Designing a nanobody against a Sphingomonadales toxin

The target is a toxin from Sphingomonadales, or possibly one domain of it: MELLPGAIADLDSIYAYSVEQWGVEQAEVYLRALNARMQGLRRFPALGTAQDALHPGLRRIGEGSHSIYYLVRENTVLVVRVLHDRMDTKRARFTLQQPGLAYRAEI

The starting nanobody, numbered sequentially along its chain: QLQLVESGGGLVQAGGSMRLSCAASGSILRGVMGWHRQAPGKQRELVAAIWIVFEDYDDSVKGRFTISRDNTKNTVYLQMNSLKVEDTAVYYCARDNGPNLYDALYWGQGTQVTVSS

In silico complex, binder last:
Amino acid sequence: MELLPGAIADLDSIYAYSVEQWGVEQAEVYLRALNARMQGLRRFPALGTAQDALHPGLRRIGEGSHSIYYLVRENTVLVVRVLHDRMDTKRARFTLQQPGLAYRAEI
Amino acid sequence: QLQLVESGGGLVQAGGSMRLSCAASGSILRGVMGWHRQAPGKQRELVAAIWIVFEDYDDSVKGRFTISRDNTKNTVYLQMNSLKVEDTAVYYCARDNGPNLYDALYWGQGTQVTVSS
Repeated sequence: MELLPGAIADLDSIYAYSVEQWGVEQAEVYLRALNARMQGLRRFPALGTAQDALHPGLRRIGEGSHSIYYLVRENTVLVVRVLHDRMDTKRARFTLQQPGLAYRAEI
Repeated sequence: QLQLVESGGGLVQAGGSMRLSCAASGSILRGVMGWHRQAPGKQRELVAAIWIVFEDYDDSVKGRFTISRDNTKNTVYLQMNSLKVEDTAVYYCARDNGPNLYDALYWGQGTQVTVSS
């Protein structure tokens, strides 16, 4: 599993917002739940629902107040975006870039 | 400007354990904290990184090293177990202020780790 740059930026923003709203301890609980959901896609990549209207092959799965947008490639899951459920996804960008080296499957 | 101070290095026998600490002068909640190392005559390499609740490791240290942090002390740790002679290096604490993990913006002075056979 790999996080694309858009997903990295989304998770950083979610963390910052969650710390402001709930404090560090609860923010980490929430982010660990997001990570656990993303890690589960390694075993069951078809769990999410198709979102081909947003981008060909895109899938979505929910966790808490956010939706994880991902693609399935050969033997890996690419997390493209992590967006709040109330966000207008018609305006969201789903740009593909090569994954960052520091974010590997065990994240 | 964020200041980083490493401690905990020294001499250790192969198979032993050591814990490095990196005290930051400010908050470490956001951005990426990492440990890099540089052996004599080699390029500096990323060893471990921590971002939010996510950890990443170089393949050569997986299962032996653990990065962690204590946000109340603004401190990052590197627990090194099952040390090998090839782990001998100067270890640097680093911070990147963005989601990119490739270009550290702040570096500590480094701490020497020497693993003897």

All structures and binding outcomes here are computed predictions, with no measurements behind them.

Would I52R, in the nanobody's CDR2 loop, hurt predicted binding? Result: yes, it is predicted to hurt. A branched hydrocarbon gives way to a long, charged side chain, but neither design docks reliably, so contacts cannot explain the loss. The starting design remains the template, the best so far.

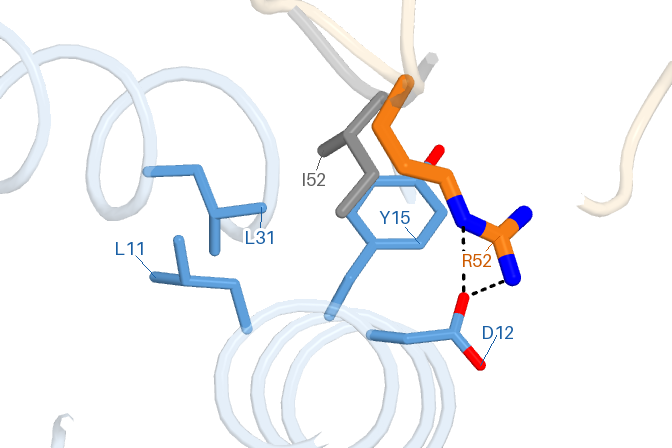
I52R with target Leu11, Asp12, Tyr15 and Leu31, showing the old side chain in gray, the new in orange and the target's residues in blue. Dashes in these pictures mark polar contacts in a single prediction; the discussion ignores those that don't recur across predictions.

Is R30Q, in CDR1, expected to increase affinity? Result: no, little change is expected. Glutamine removes a positive charge, but the nanobody's placement stays uncertain, and the replacement is not kept.

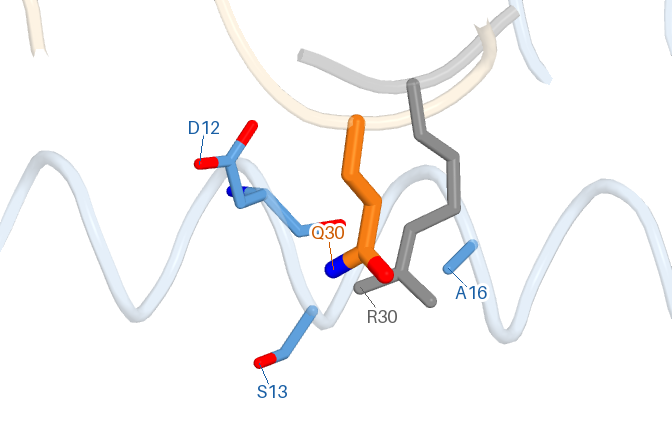
R30Q with target Asp12, Ser13 and Ala16.

Do W51I and I52G together hurt or help modelled binding? Result: they hurt in the model, and the template stands. Both CDR2 side chains shrink, with no dependable complex to show what is lost.

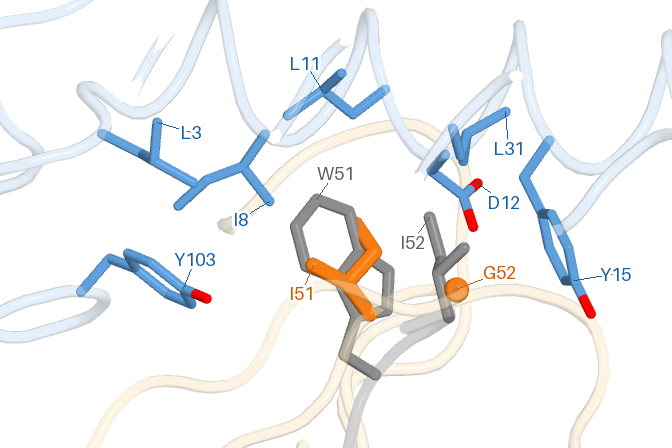
W51I and I52G with target residues including Ile8, Leu11 and Tyr15.

Which way does G98F, in CDR3, shift predicted affinity? Result: upward, and the variant becomes the template. The nanobody now has a credible pose, with its Phe98 against Ile8 on a target helix. Glycine has no side chain to cover that hydrophobic surface, so the added packing probably helps.

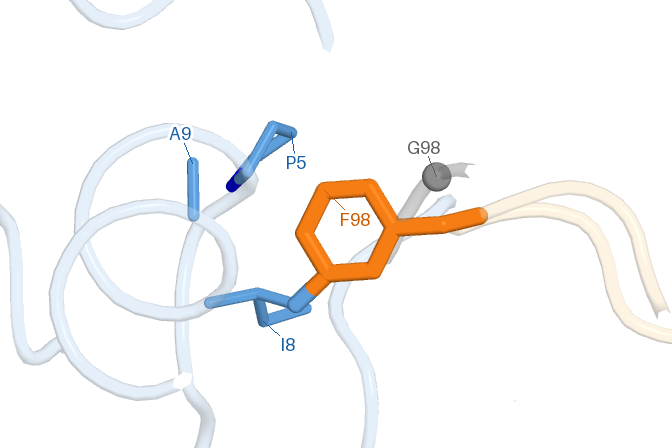
G98F with target Pro5, Ile8 and Ala9, the old binder laid onto the new pose.

Would passing over R30H with F98V mean missing a better predicted binder? Result: no, modelled binding is about the same, and neither is kept. The template's Arg30 forms a salt bridge with target Asp12, hydrogen bonds to Ser13 and rests on Ala16. His30 retains Ala16 and hydrogen bonds to Asp12, while Val98 still meets target Ile8. Nanobody Leu29 and Val53 lose touch with target Tyr15. A smaller hydrophobe may suffice at position 98, though this step does not isolate it.

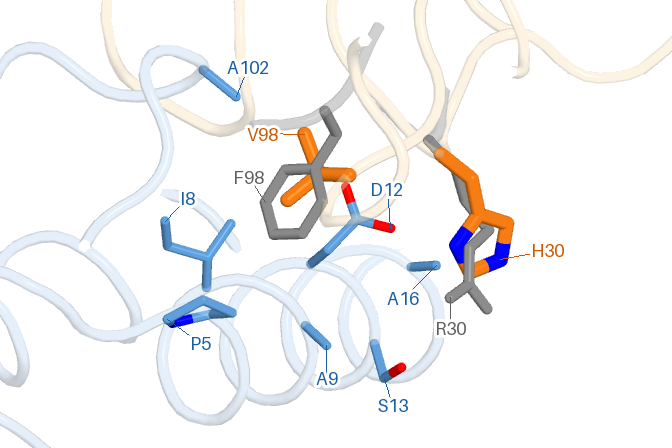
R30H and F98V with target residues including Ile8, Asp12 and Ala16.

Does computed binding drop with I52L? Result: yes, a steep drop is predicted, so Ile52 stays. It lies against target Tyr15, whereas the leucine variant has no reliable pose. The two side chains are the same size but branch differently, which suggests that shape matters here.

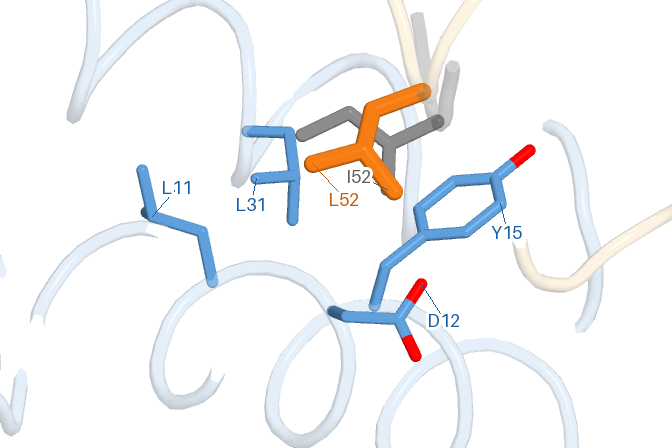
I52L with target Leu11, Asp12, Tyr15 and Leu31.

Would L101P, in CDR3, hurt predicted binding? Result: no, it likely has no real effect, and the template is unchanged. Nanobody Leu101 has no consistent partner, while proline reaches target Tyr103. Elsewhere, nanobody Arg69 gains a hydrogen bond to target Tyr15, but those to target Asp12 and Ser13 from CDR1 Gly31 and Arg30 disappear. Gains and losses may cancel.

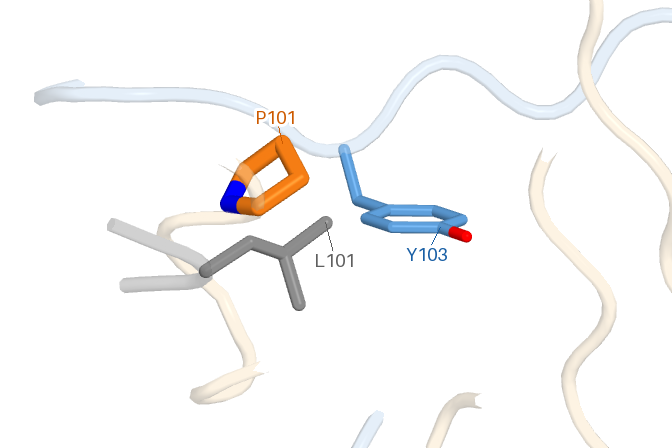
L101P with target Tyr103.

Are W51I and I52G expected to increase affinity now that Phe98 is present? Result: no, a large decrease is expected, and both are discarded. The template's Trp51 nestles among target Leu3, Ile8, Leu11 and Tyr103 and hydrogen bonds to Asp12, while its Ile52 meets target Tyr15. The variant no longer docks convincingly, plausibly because so much hydrophobic bulk is gone.

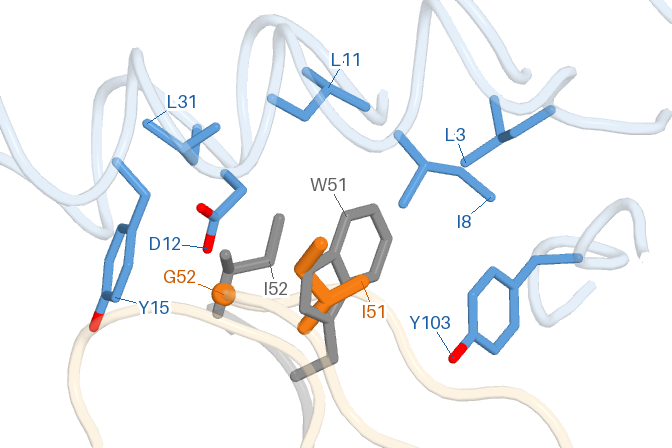
W51I and I52G with target residues including Leu3, Asp12, Tyr15 and Tyr103.

Does W51M alone hurt or help modelled binding? Result: it hurts badly in the model, so Trp51 stays. Methionine is hydrophobic too, yet yields no trustworthy pose. Its slender chain probably cannot span the target patch from Leu3 to Tyr103, and it lacks the ring NH that can bond to target Asp12.

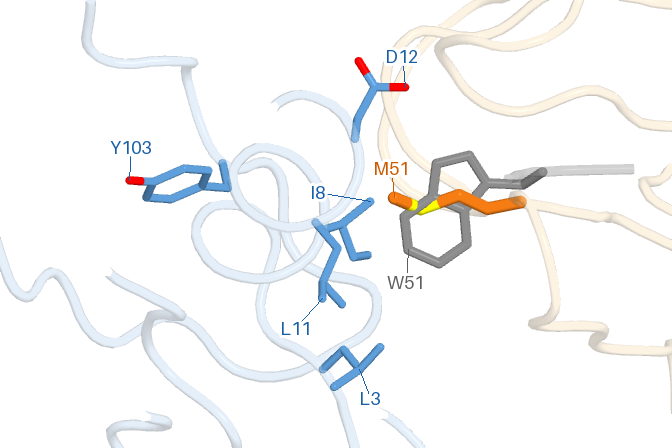
W51M with target Leu3, Ile8, Leu11, Asp12 and Tyr103.

Which way do L29I and V32L, both in CDR1, move predicted affinity? Result: upward, and both join the template. Leu29 touches target Tyr15, Ala16 and Val19, but Ile29 keeps only Tyr15, and neither side chain at nanobody position 32 makes a lasting contact.

The benefit may come from an accompanying shift in pose. Nanobody Arg30 now leans on target Tyr15, Trp51 on target Asp12 and Ile52 on target Leu31, although some CDR1 hydrogen bonds and Trp51's contact with target Leu3 are lost. Neither replacement can be credited alone.

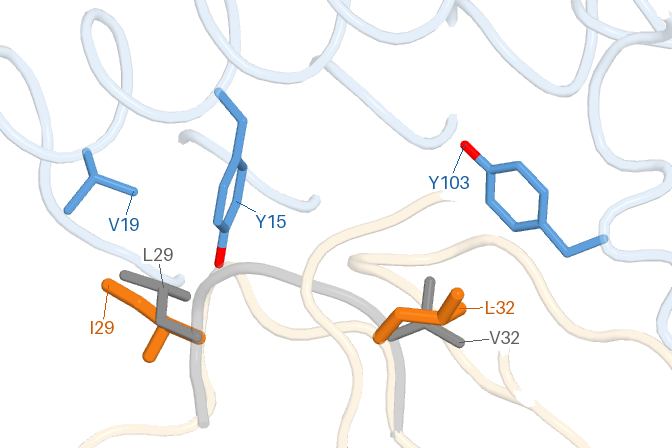
L29I and V32L with target Tyr15, Val19 and Tyr103, the old binder laid onto the new pose.

Would skipping I29L with the CDR3 replacement P99V mean missing a better predicted binder? Result: no, computed binding declines, and the template holds. Leu29 regains target Ala16 and Val19, and Val99 grazes target Leu101 and Ala102, where Pro99 has no stable contact. The pose moves, and nanobody Arg30 loses its salt bridge to target Asp12 and its contact with Tyr15. That may outweigh the restored contacts.

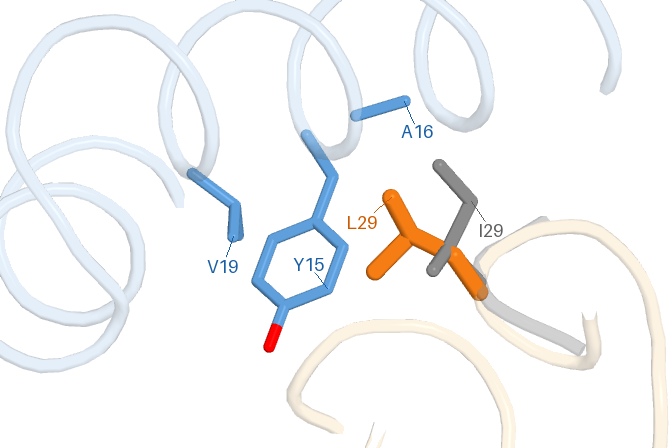
I29L with target Tyr15, Ala16 and Val19, the old binder laid onto the new pose.

Does modelled binding drop with D58Y, in CDR2? Result: no, it is predicted to hold steady, and Asp58 stays. Neither the acid nor the aromatic ring engages the target consistently, which may be why so different a side chain is tolerated.

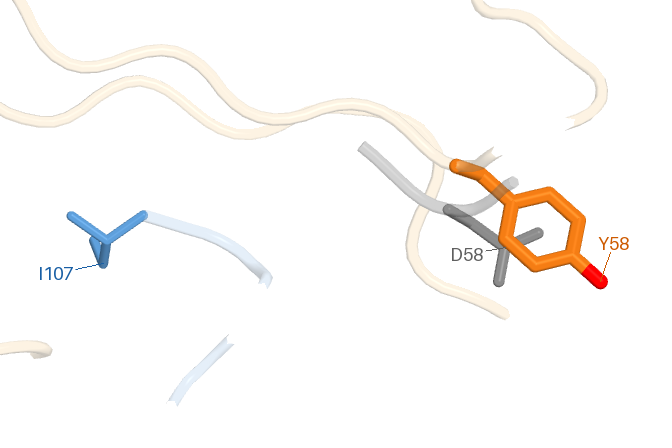
D58Y with target Ile107.

Would R30K with I52L hurt predicted binding? Result: yes, the pair is predicted to hurt and is not kept. Lys30 touches target Asp12 and Ala16 but, despite its charge, does not reproduce arginine's salt bridge or Tyr15 contact. Leu52 meets target Leu11, Asp12 and Tyr15 but gives up Leu31. As the pose shifts, nanobody Phe54 also leaves target Leu11 and Leu31. Either replacement could be responsible, though I52L has already fared poorly alone.

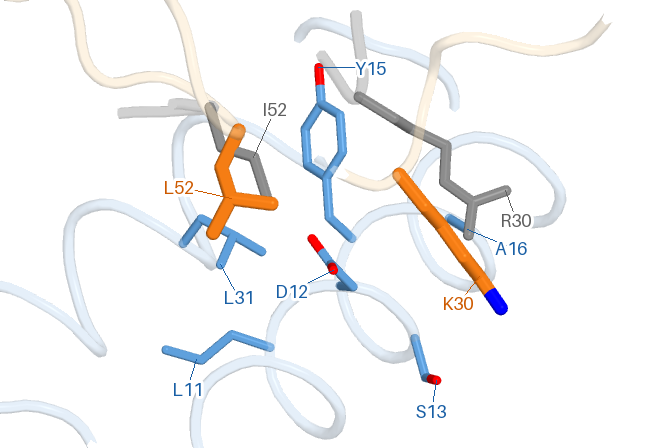
R30K and I52L with target residues including Asp12, Tyr15 and Leu31.

Is D56N, in CDR2, expected to increase affinity? Result: yes, a large increase is expected, and Asn56 enters the template. Asp56 sits against target Ala105, whereas asparagine lies against Tyr103 and Arg104 on the same strand. Nanobody Trp51 recovers target Leu3, and Phe54 loses target Met38. A neutral amide is probably cheaper to bury than a carboxylate, and may avoid repulsion from target Glu106.

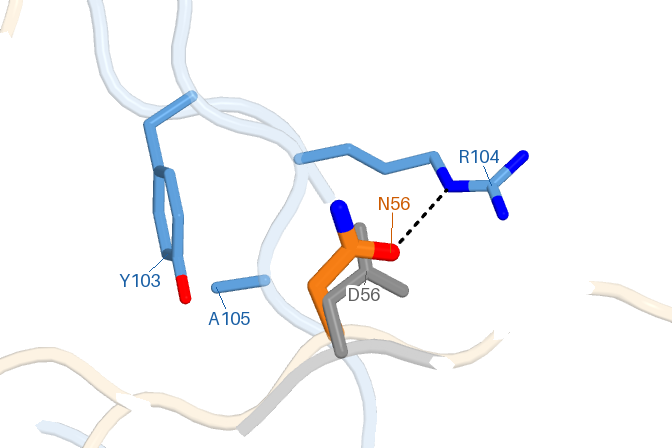
D56N with target Tyr103, Arg104 and Ala105.

Does L32A hurt or help computed binding? Result: it is predicted to hurt, so Leu32 stays. In the current template this CDR1 leucine reaches target Tyr103, a contact alanine does not maintain. The nanobody shifts, separating its Arg30 from target Tyr15 and its Ile52 from target Leu31. Leucine's bulk may brace the pose.

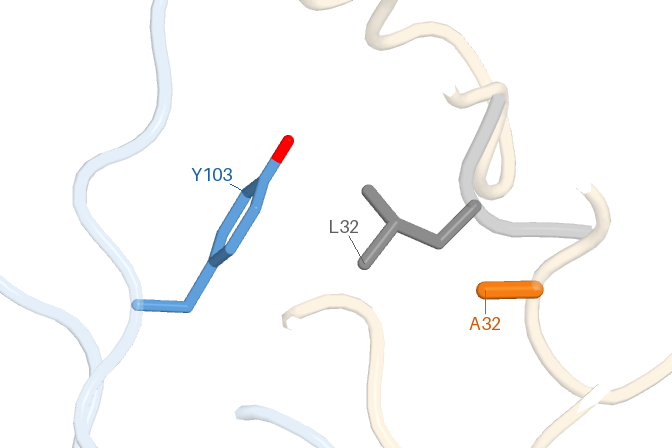
L32A with target Tyr103.

Which way does W51I alone shift predicted affinity? Result: sharply downward, and the template is retained. Isoleucine keeps target Ile8 and Asp12 and adds Leu31, but loses Leu3 and Leu11. The pose changes, and framework Asn71 loses its hydrogen bond to target Glu28. As with methionine, a smaller hydrophobe seems unable to stand in for the broad ring.

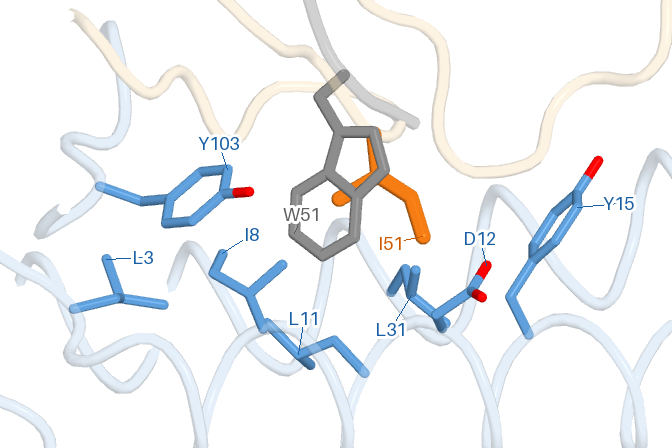
W51I with target residues including Leu3, Ile8, Leu11 and Leu31.

The best design carries L29I, V32L, D56N and G98F, and is predicted to bind far better than the start, with a confidently modelled interface: QLQLVESGGGLVQAGGSMRLSCAASGSIIRGLMGWHRQAPGKQRELVAAIWIVFENYDDSVKGRFTISRDNTKNTVYLQMNSLKVEDTAVYYCARDNFPNLYDALYWGQGTQVTVSS

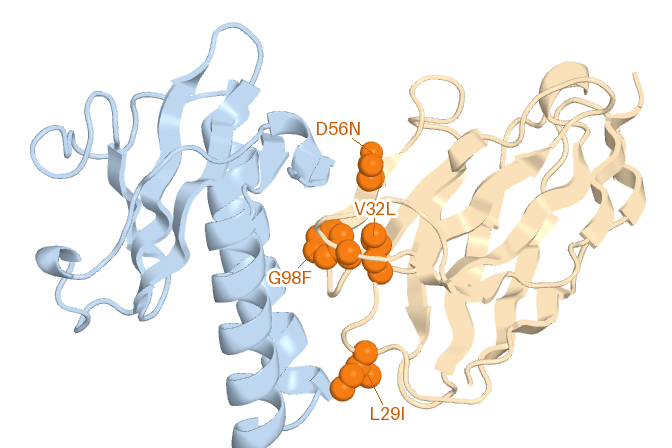
The final complex, with the target pale blue, the nanobody pale orange and side chains that differ from the start as orange spheres.

The predictions favor a hydrophobic core built on CDR2. Nanobody Trp51 supplies a broad ring for target Leu3, Ile8 and Leu11, and Ile52 a beta-branched chain for target Tyr15 and Leu31. Its Val53 and Phe54, never varied, also cover target Leu31. Around this core, the models favor neutral Asn56 and bulky Leu32 against target Tyr103, and a hydrophobic residue at position 98 over target Ile8.

Polar contacts complete the modelled interface. Nanobody Arg30 pairs with target Asp12, while the unvaried framework residues Asp59, Lys62 and Arg69 form salt bridges with target Arg104, Glu106 and Glu28, respectively, although the first two also sit near like charges. On the nanobody, the predictions argue against shrinking Trp51 or Leu32, restoring the acid at position 56, or replacing Ile52, even with something as similar as leucine.